The starting design was a nanobody that sat across the helices and an adjoining strand of a UspA domain-containing protein.

Target: MDIDLVLAPVDGSDQSERAAEYAIAVAERYDADLHLLFVIDERLHRDIDSGTVSATAIAEEHRAFTESIRERFHDAHDGVFETSSATAFSETRLMQTPGSVVLDVAEDLNADFIVVPREEGSEEAVGRAATYVIEYASQPVLTV

Starting nanobody: EVQLVESGGGLVQAGGSLRLSCVASGITISNHYMAWYRQPPGNERDWVATIINELTYYADSVKGRFTVSRDNAKNTLYLQMNSLEPEDTATYYCWDDSTNIWGQGTLVTVSS

The two are predicted to dock like this:
């Protein structure tokens, strides 16, 4: 079993930050690359559109969060750090949810290992993904 | 080598329009989280707009006046700036989250 790429879905929450820290540890242990997937679900999108959350604050938090994880990864490990983003909703897909998007990306990237936060705080995008990912992933999954 | 190159800045009168371009080379940006930032003279770099897949988000100060878009065939990010105000005067930067690479910037000056 070769682990060359670890996928860590994140949404900027403290729970996803902790999961990303464990993903760094896994990547270091297996001498693997890390892919950070930023997930925007329909609830976050609506909250931005309605003004319930500040779009400026979210943009700054995203950049600060990603930069923090990038620095910690490179402090710990010489692997490749990449990021991408996905929306966990679509007008044209029947079941585009945080869990299904994580698995779709894992398949597209040929990720070997997935690290997700526990499903506490079920309102958060990545936290809501955990049960689905555990149930349907073909890769090893670590929940933290 | 990965590069982002901005262009389209210049001098424009208040109320006018400009379209900025950011051409990427060395990477394909079609699914990337990318953003425009601006740095007014003597100030810090401020977030302007973000594009993520088909979604776009804007700072309150530019919402309704600016539009970010991406042309995947040209590997280019755009910022259409309408109804420009003197407060929009800044050097505008393109940024790619995945690579953490910034362009060199393009200066926009809005005269009153």
């Amino acid at each position: 079993m070769d682990i060359d790429l670890v996928l860590a879905p994140v949404d900027g929450s403290d729970q996803s930050e902790r999961a990303a820290e464990y993903a760094i540890a896994v990547a270091e242990r297996y001498d693997a690359d890390l892919h950070l997937l930023f997930v925007i679900d329909e609830r976050l999108h609506r909250d931005i559109d309605s003004g319930t959350v500040s779009a400026t604050a979210i943009a700054e938090e995203h950049r600060a969060f990603t930069e923090s994880i990038r620095e910690r990864f490179h402090d710990a490990h010489d692997g490749v750090f990449e990021t991408s983003s996905a929306t966990a909703f679509s007008e044209t897909r029947l079941m585009q949810t945080p869990g299904s998007v994580v698995l779709d990306v894992a398949e597209d990237l040929n990720a070997d290992f997935i690290v997700v936060p526990r499903e506490e705080g079920s309102e958060e995008a990545v936290g809501r993904a955990a049960t689905y990912v555990i149930e349907y992933a073909s890769q090893p999954v670590l929940t933290v | 080598e990965v590069q982002l190159v901005e262009s389209g800045g210049g001098l424009v009168q208040a109320g006018g329009s400009l379209r900025l371009s950011c051409v990427a080379s060395g990477i394909t940006i079609s699914n990337h989280y990318m953003a425009w930032y601006r740095q007014p003279p003597g100030n810090e770099r401020d977030w302007v707009a973000t594009i993520i897949n088909e979604l776009t988000y804007y700072a309150d100060s530019v919402k309704g006046r600016f539009t970010v878009s991406r042309d995947n065939a040209k590997n280019t990010l755009y910022l259409q700036m309408n109804s420009l105000e003197p407060e929009d005067t800044a050097t505008y930067y393109c940024w790619d989250d995945s690579t953490n690479i910034w362009g060199q910037g393009t200066l926009v000056t809005v005269s009153s």

With each chain numbered sequentially, the binder's CDR2 lay against the target's Ile40, His45, Ile48 and Phe89, and Tyr33 of CDR1 met target His62 and Ser85. CDR3 reached target His62, Arg63, Glu67, Arg70 and Thr83, while framework residues Tyr37 and Trp47 rested on the helical surface. All structures and outcomes here were computed, not measured, and may not reflect real binding. Each variant was made from the reference, the best design up to that point, and compared with it.

Relative to the reference, I52L/Y57Q was predicted to bind far worse. Binder Ile52 had nestled against target Ile40 and Ser85, while Tyr57 had hydrogen-bonded to target His45 and covered Ile48. The variant could not be placed reliably, and the two mutations' effects could not be separated.

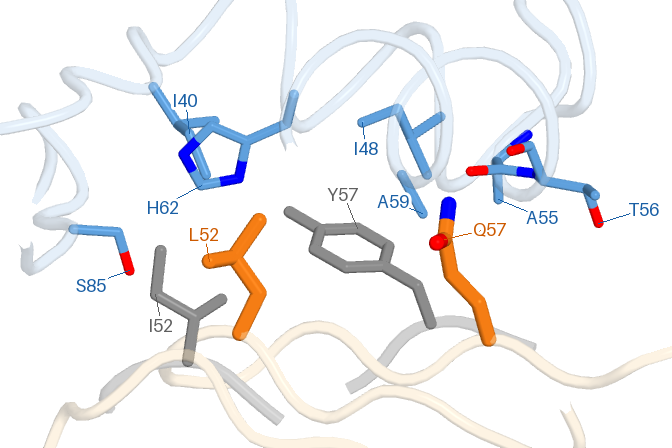
I52L/Y57Q near target Ile40, Ile48 and Ser85, with old side chains gray, new ones orange and target residues blue. Dashes in these pictures mark polar contacts in a single prediction; the text counts only contacts that most of the models share.

The binder was altered by Y33Q, and its predicted grip loosened. Glutamine hydrogen-bonded to target Ser85 but gave up the tyrosine's packing there and against His62, which binder Asp97 also released. The new bond apparently did not repay the loss of the ring.

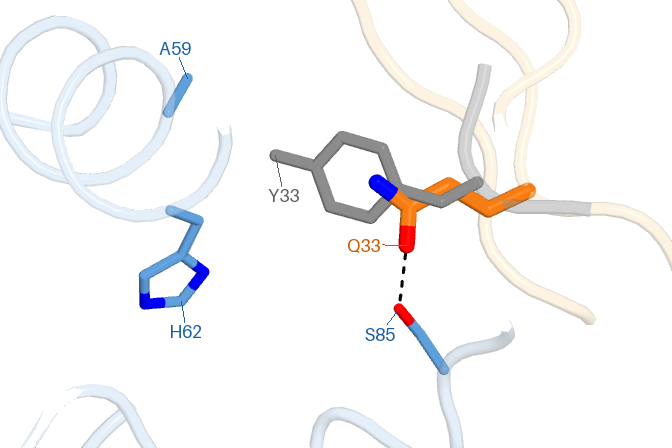
Y33Q with target Ala59, His62 and Ser85.

There was reason to expect that S98R made binding neither stronger nor weaker. In CDR3, a backbone hydrogen bond to target Thr83 gave way to a salt bridge with Glu82, seemingly an even trade. The mutation was not kept.

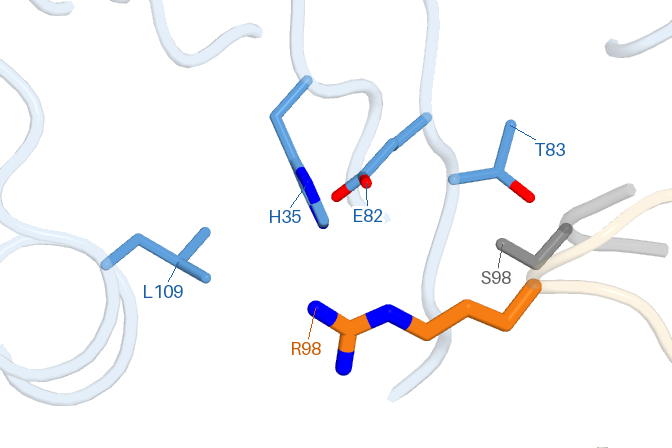
S98R with target Glu82 and Thr83.

Against the reference, Y33H/T99E was predicted to bind worse. Histidine retained the packing against target His62 and Ser85 and hydrogen-bonded to the latter, but binder Ile52 lost touch with target Ile40, and Asp97 no longer leaned on His62. Binder Thr99, which had only grazed target Arg70, became a glutamate close to target Glu82. Charge repulsion or the smaller ring could have been responsible.

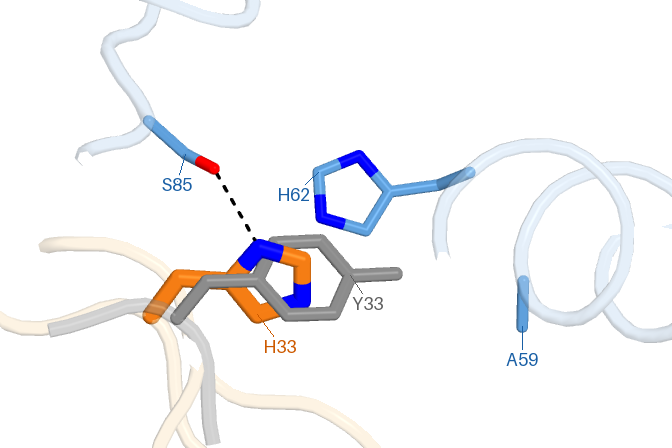
Y33H with target Ala59, His62 and Ser85.

With N100Q, the modelled grip loosened greatly. Binder Asn100 had hydrogen-bonded to target Glu67 and lain against Arg70. Glutamine offers the same amide on a longer arm, yet no dependable pose emerged, suggesting that length mattered here.

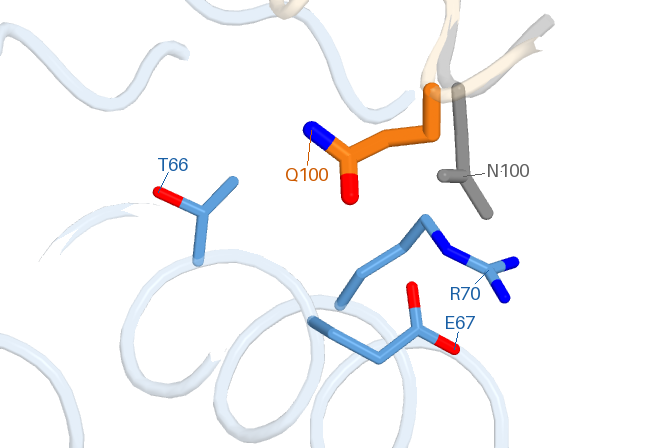
N100Q with target Thr66, Glu67 and Arg70.

N53Y was expected to make binding much weaker. Asn53 in CDR2 had merely brushed target Thr87, so there was little contact to lose. The variant's placement was uncertain, and a bulky ring may have been hard to accommodate beside the strand.

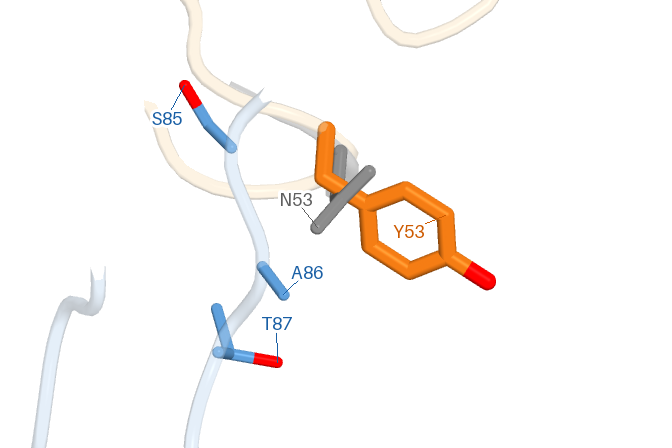
N53Y with target Ser85, Ala86 and Thr87.

Compared with the reference, Y57N was predicted to bind far worse, and it had no trustworthy pose. Asparagine can form hydrogen bonds, but presumably lacked the reach and surface with which tyrosine engaged both His45 and Ile48 of the target.

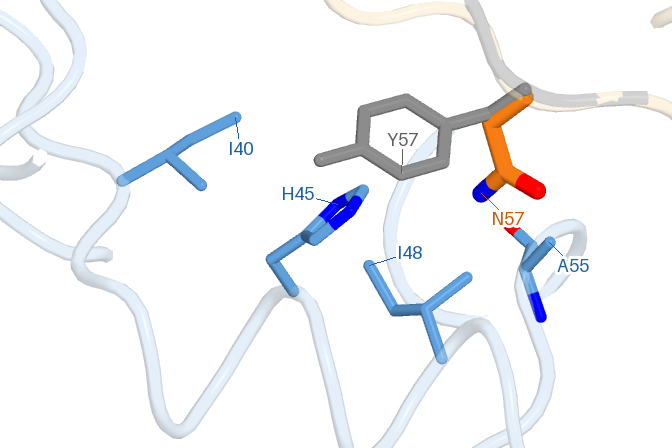
Y57N laid onto the earlier design's pose, with target Ile40, His45, Ile48 and Ala55.

The mutation N100H sharply loosened the predicted grip, leaving the binder's position unresolved. Like glutamine, histidine is polar but larger than asparagine, and it may have fitted poorly beside target Glu67 and Arg70.

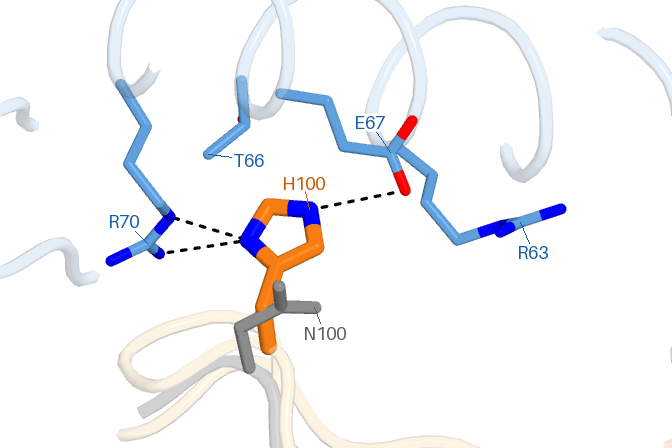
N100H with target Arg63, Glu67 and Arg70.

There was reason to expect weaker binding from A59G. Binder residue 59, in CDR2, only skimmed target Thr56 before and after, so the contacts did not explain the result. Glycine may have made the backbone more flexible.

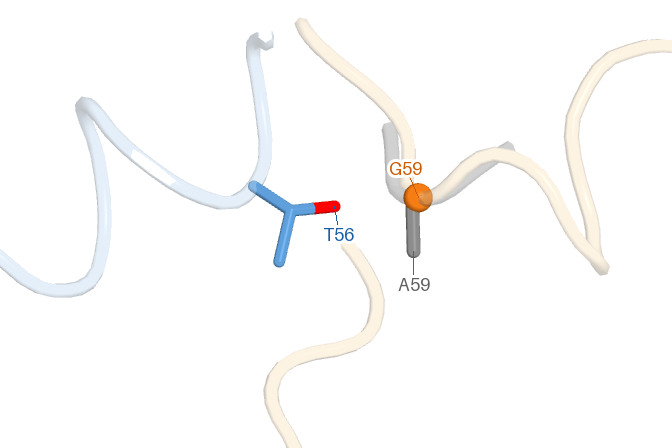
Binder mutation A59G with target Thr56.

Relative to the reference, A59R/S98G was predicted to bind better. Binder Arg59 still made only marginal contact with target Thr56. Gly98 lay lightly against target Arg70 and Thr83 without the serine's backbone bond, and binder Asn100 lost its bond to target Glu67. These contacts did not account for the gain, and neither mutation could be credited alone. The pair was carried forward in a new reference.

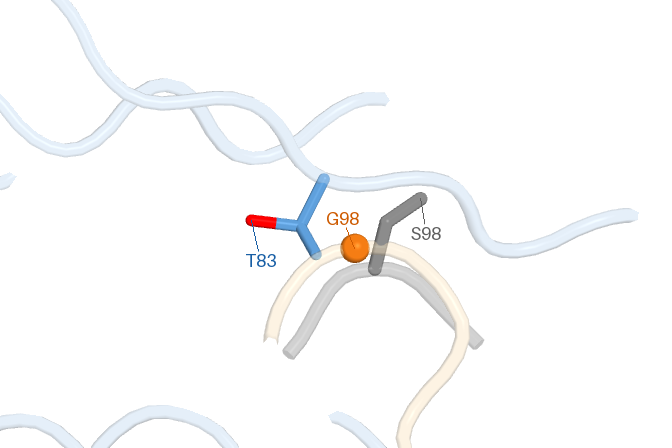
S98G with target Thr83.

The binder was next altered by Y57P/R59Y, and its modelled grip became far looser. No reliable pose was found. Proline could not reproduce Tyr57's hydrogen bond to target His45 and constrains the backbone, a plausible cause, although the replacement of binder Arg59 near target Thr56 may have contributed.

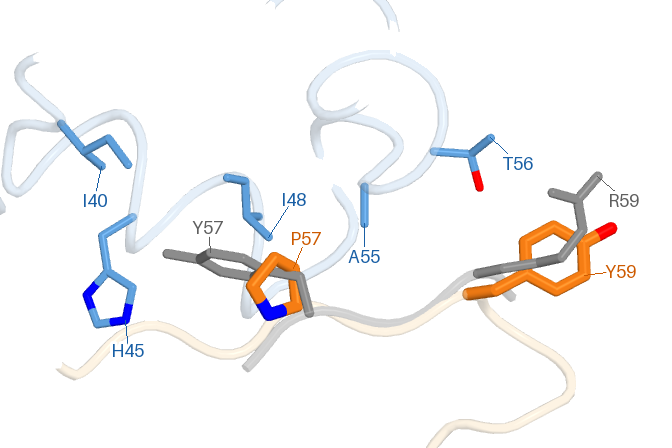
Y57P/R59Y with target His45, Ile48 and Thr56.

N100Q, now in the background containing Arg59 and Gly98, was expected to weaken binding. Glutamine kept the contact with target Arg70 and reached Thr66, while binder Tyr57 regained packing against target His45. The backbone bond of binder Asp97 moved from target Arg70 to Thr83. Added contact did not help, again suggesting that the shorter amide suited this position.

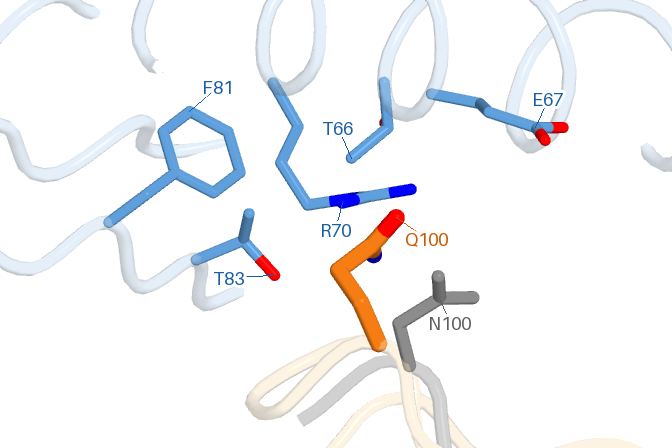
N100Q with target Thr66, Glu67 and Arg70.

Against the reference, Y33L/G98L was predicted to bind far worse and could not be placed with confidence. It removed the ring lying against target His62 and Ser85 and added bulk near target Arg70 and Thr83. Since the larger arginine had earlier been tolerated at binder position 98, size alone was an unlikely explanation there.

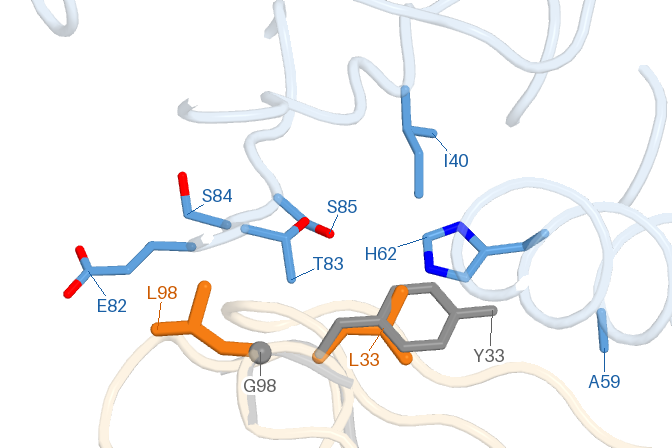
Y33L/G98L laid onto the earlier design's pose, with target His62, Thr83 and Ser85.

With N53Q, the predicted grip tightened. In the reference, Asn53 hydrogen-bonded to target Thr87. Glutamine kept that bond, reached the threonine's backbone and lay snugly against the residue, so a longer, flexible amide appeared to suit the strand where tyrosine had not. Binder Asp97 exchanged its backbone bond to target Arg70 for one to Thr83 and also bonded to Ser85, while Tyr57 settled against target His45. This variant became the reference.

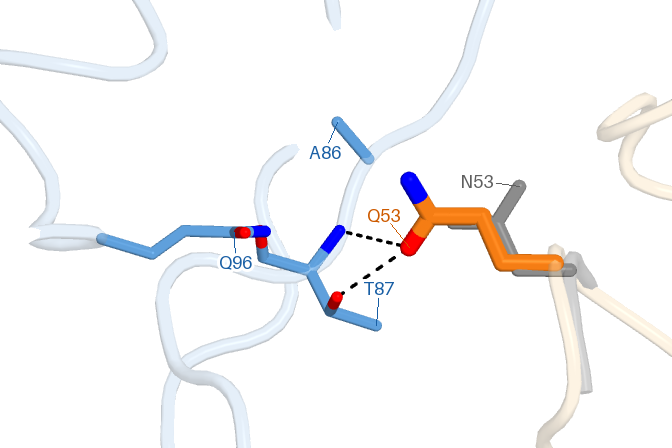
N53Q with target Ala86 and Thr87.

There was reason to expect that Y57I/G98S made binding much weaker. Isoleucine still touched target Ile48 but lost His45 altogether. Ser98 restored its backbone bond to target Thr83, while binder Asp97 regained its bond to target Arg70 and lost that to Ser85. The loss of His45 was a likely contributor, though it was not isolated.

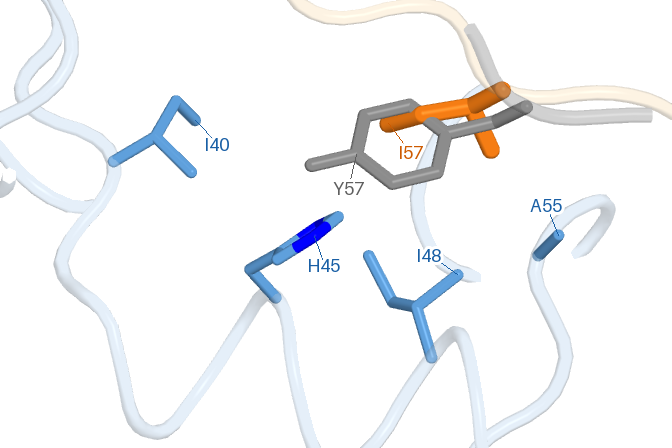
Y57I with target Ile40, His45, Ile48 and Ala55.

Relative to the reference, Y33I was predicted to bind far worse. Isoleucine still met target His62 and Ser85, and new hydrogen bonds joined binder Asn31 and Gln53 to the Ser85 backbone, and Asp97 to target Thr83. However, binder Ile52 came away from target Ser85 and Ala86, and Gln53 lost a bond to Thr87. The tyrosine may have helped to seat its neighbors as well as touching the target itself.

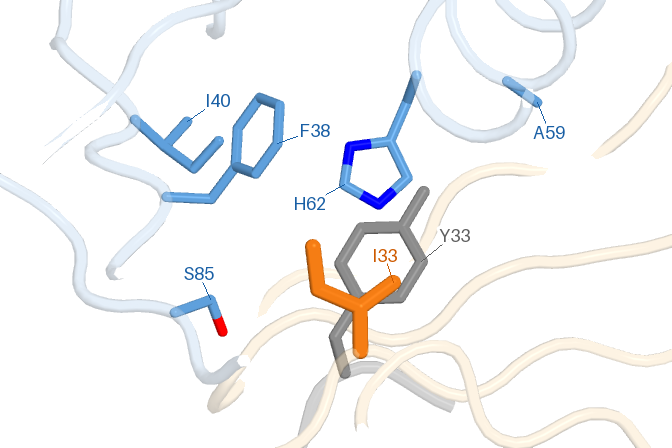
Y33I with target Ile40, His62 and Ser85.

The binder was altered by D97E, and its modelled grip tightened. Like aspartate, glutamate hydrogen-bonded to target His62 and Ser85 and lay against His62. The bond from its own backbone to target Thr83 was gone, but it now rested along Thr83 and Ser84 and bonded to the Ser85 backbone. Binder Tyr37 also gained a hydrogen bond to target Arg63. The extra methylene seemingly let the acid bridge helix and strand more fully, and the mutation was kept.

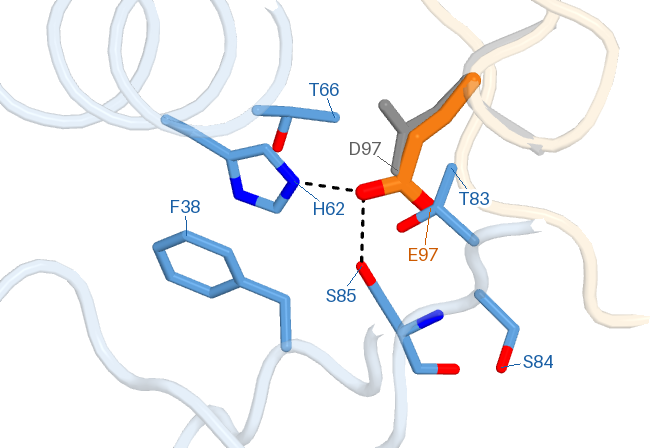
D97E with target His62, Thr83, Ser84 and Ser85.

The best design overall thus carried N53Q/A59R/D97E/S98G. Its interface was modelled with confidence, and it was predicted to bind far better than the starting nanobody.

Final nanobody: EVQLVESGGGLVQAGGSLRLSCVASGITISNHYMAWYRQPPGNERDWVATIIQELTYYRDSVKGRFTVSRDNAKNTLYLQMNSLEPEDTATYYCWDEGTNIWGQGTLVTVSS

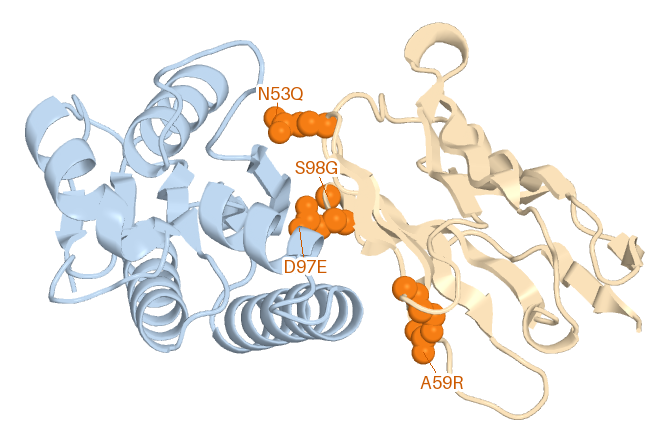
The final complex, with the target pale blue, the binder pale orange and side chains that differ from the start as orange spheres.

For this target, the predictions favored tyrosine at binder position 33, against target His62 and Ser85, and at 57, against target His45 and Ile48. Along the target's strand they favored polar side chains with enough reach: glutamine at 53 for Thr87, and glutamate at 97 to link Ser85 with His62. Position 100, beside target Glu67 and Arg70, did best with the short asparagine, and Arg59 and Gly98 were favored only as a pair. The binder's remaining support, little tested by mutation, was hydrophobic or aromatic: Ile52 on target Ile40, Leu55 on His45 and Phe89, Trp47 on Ala55, Thr56 and Ala59, and Tyr37, Trp95 and Trp102 around Arg63. The predictions argued against replacing Tyr33 or Tyr57 with smaller residues, enlarging residue 100, or putting tyrosine at 53 or glycine at 59, and a new hydrogen bond or salt bridge was not in itself enough to improve predicted binding.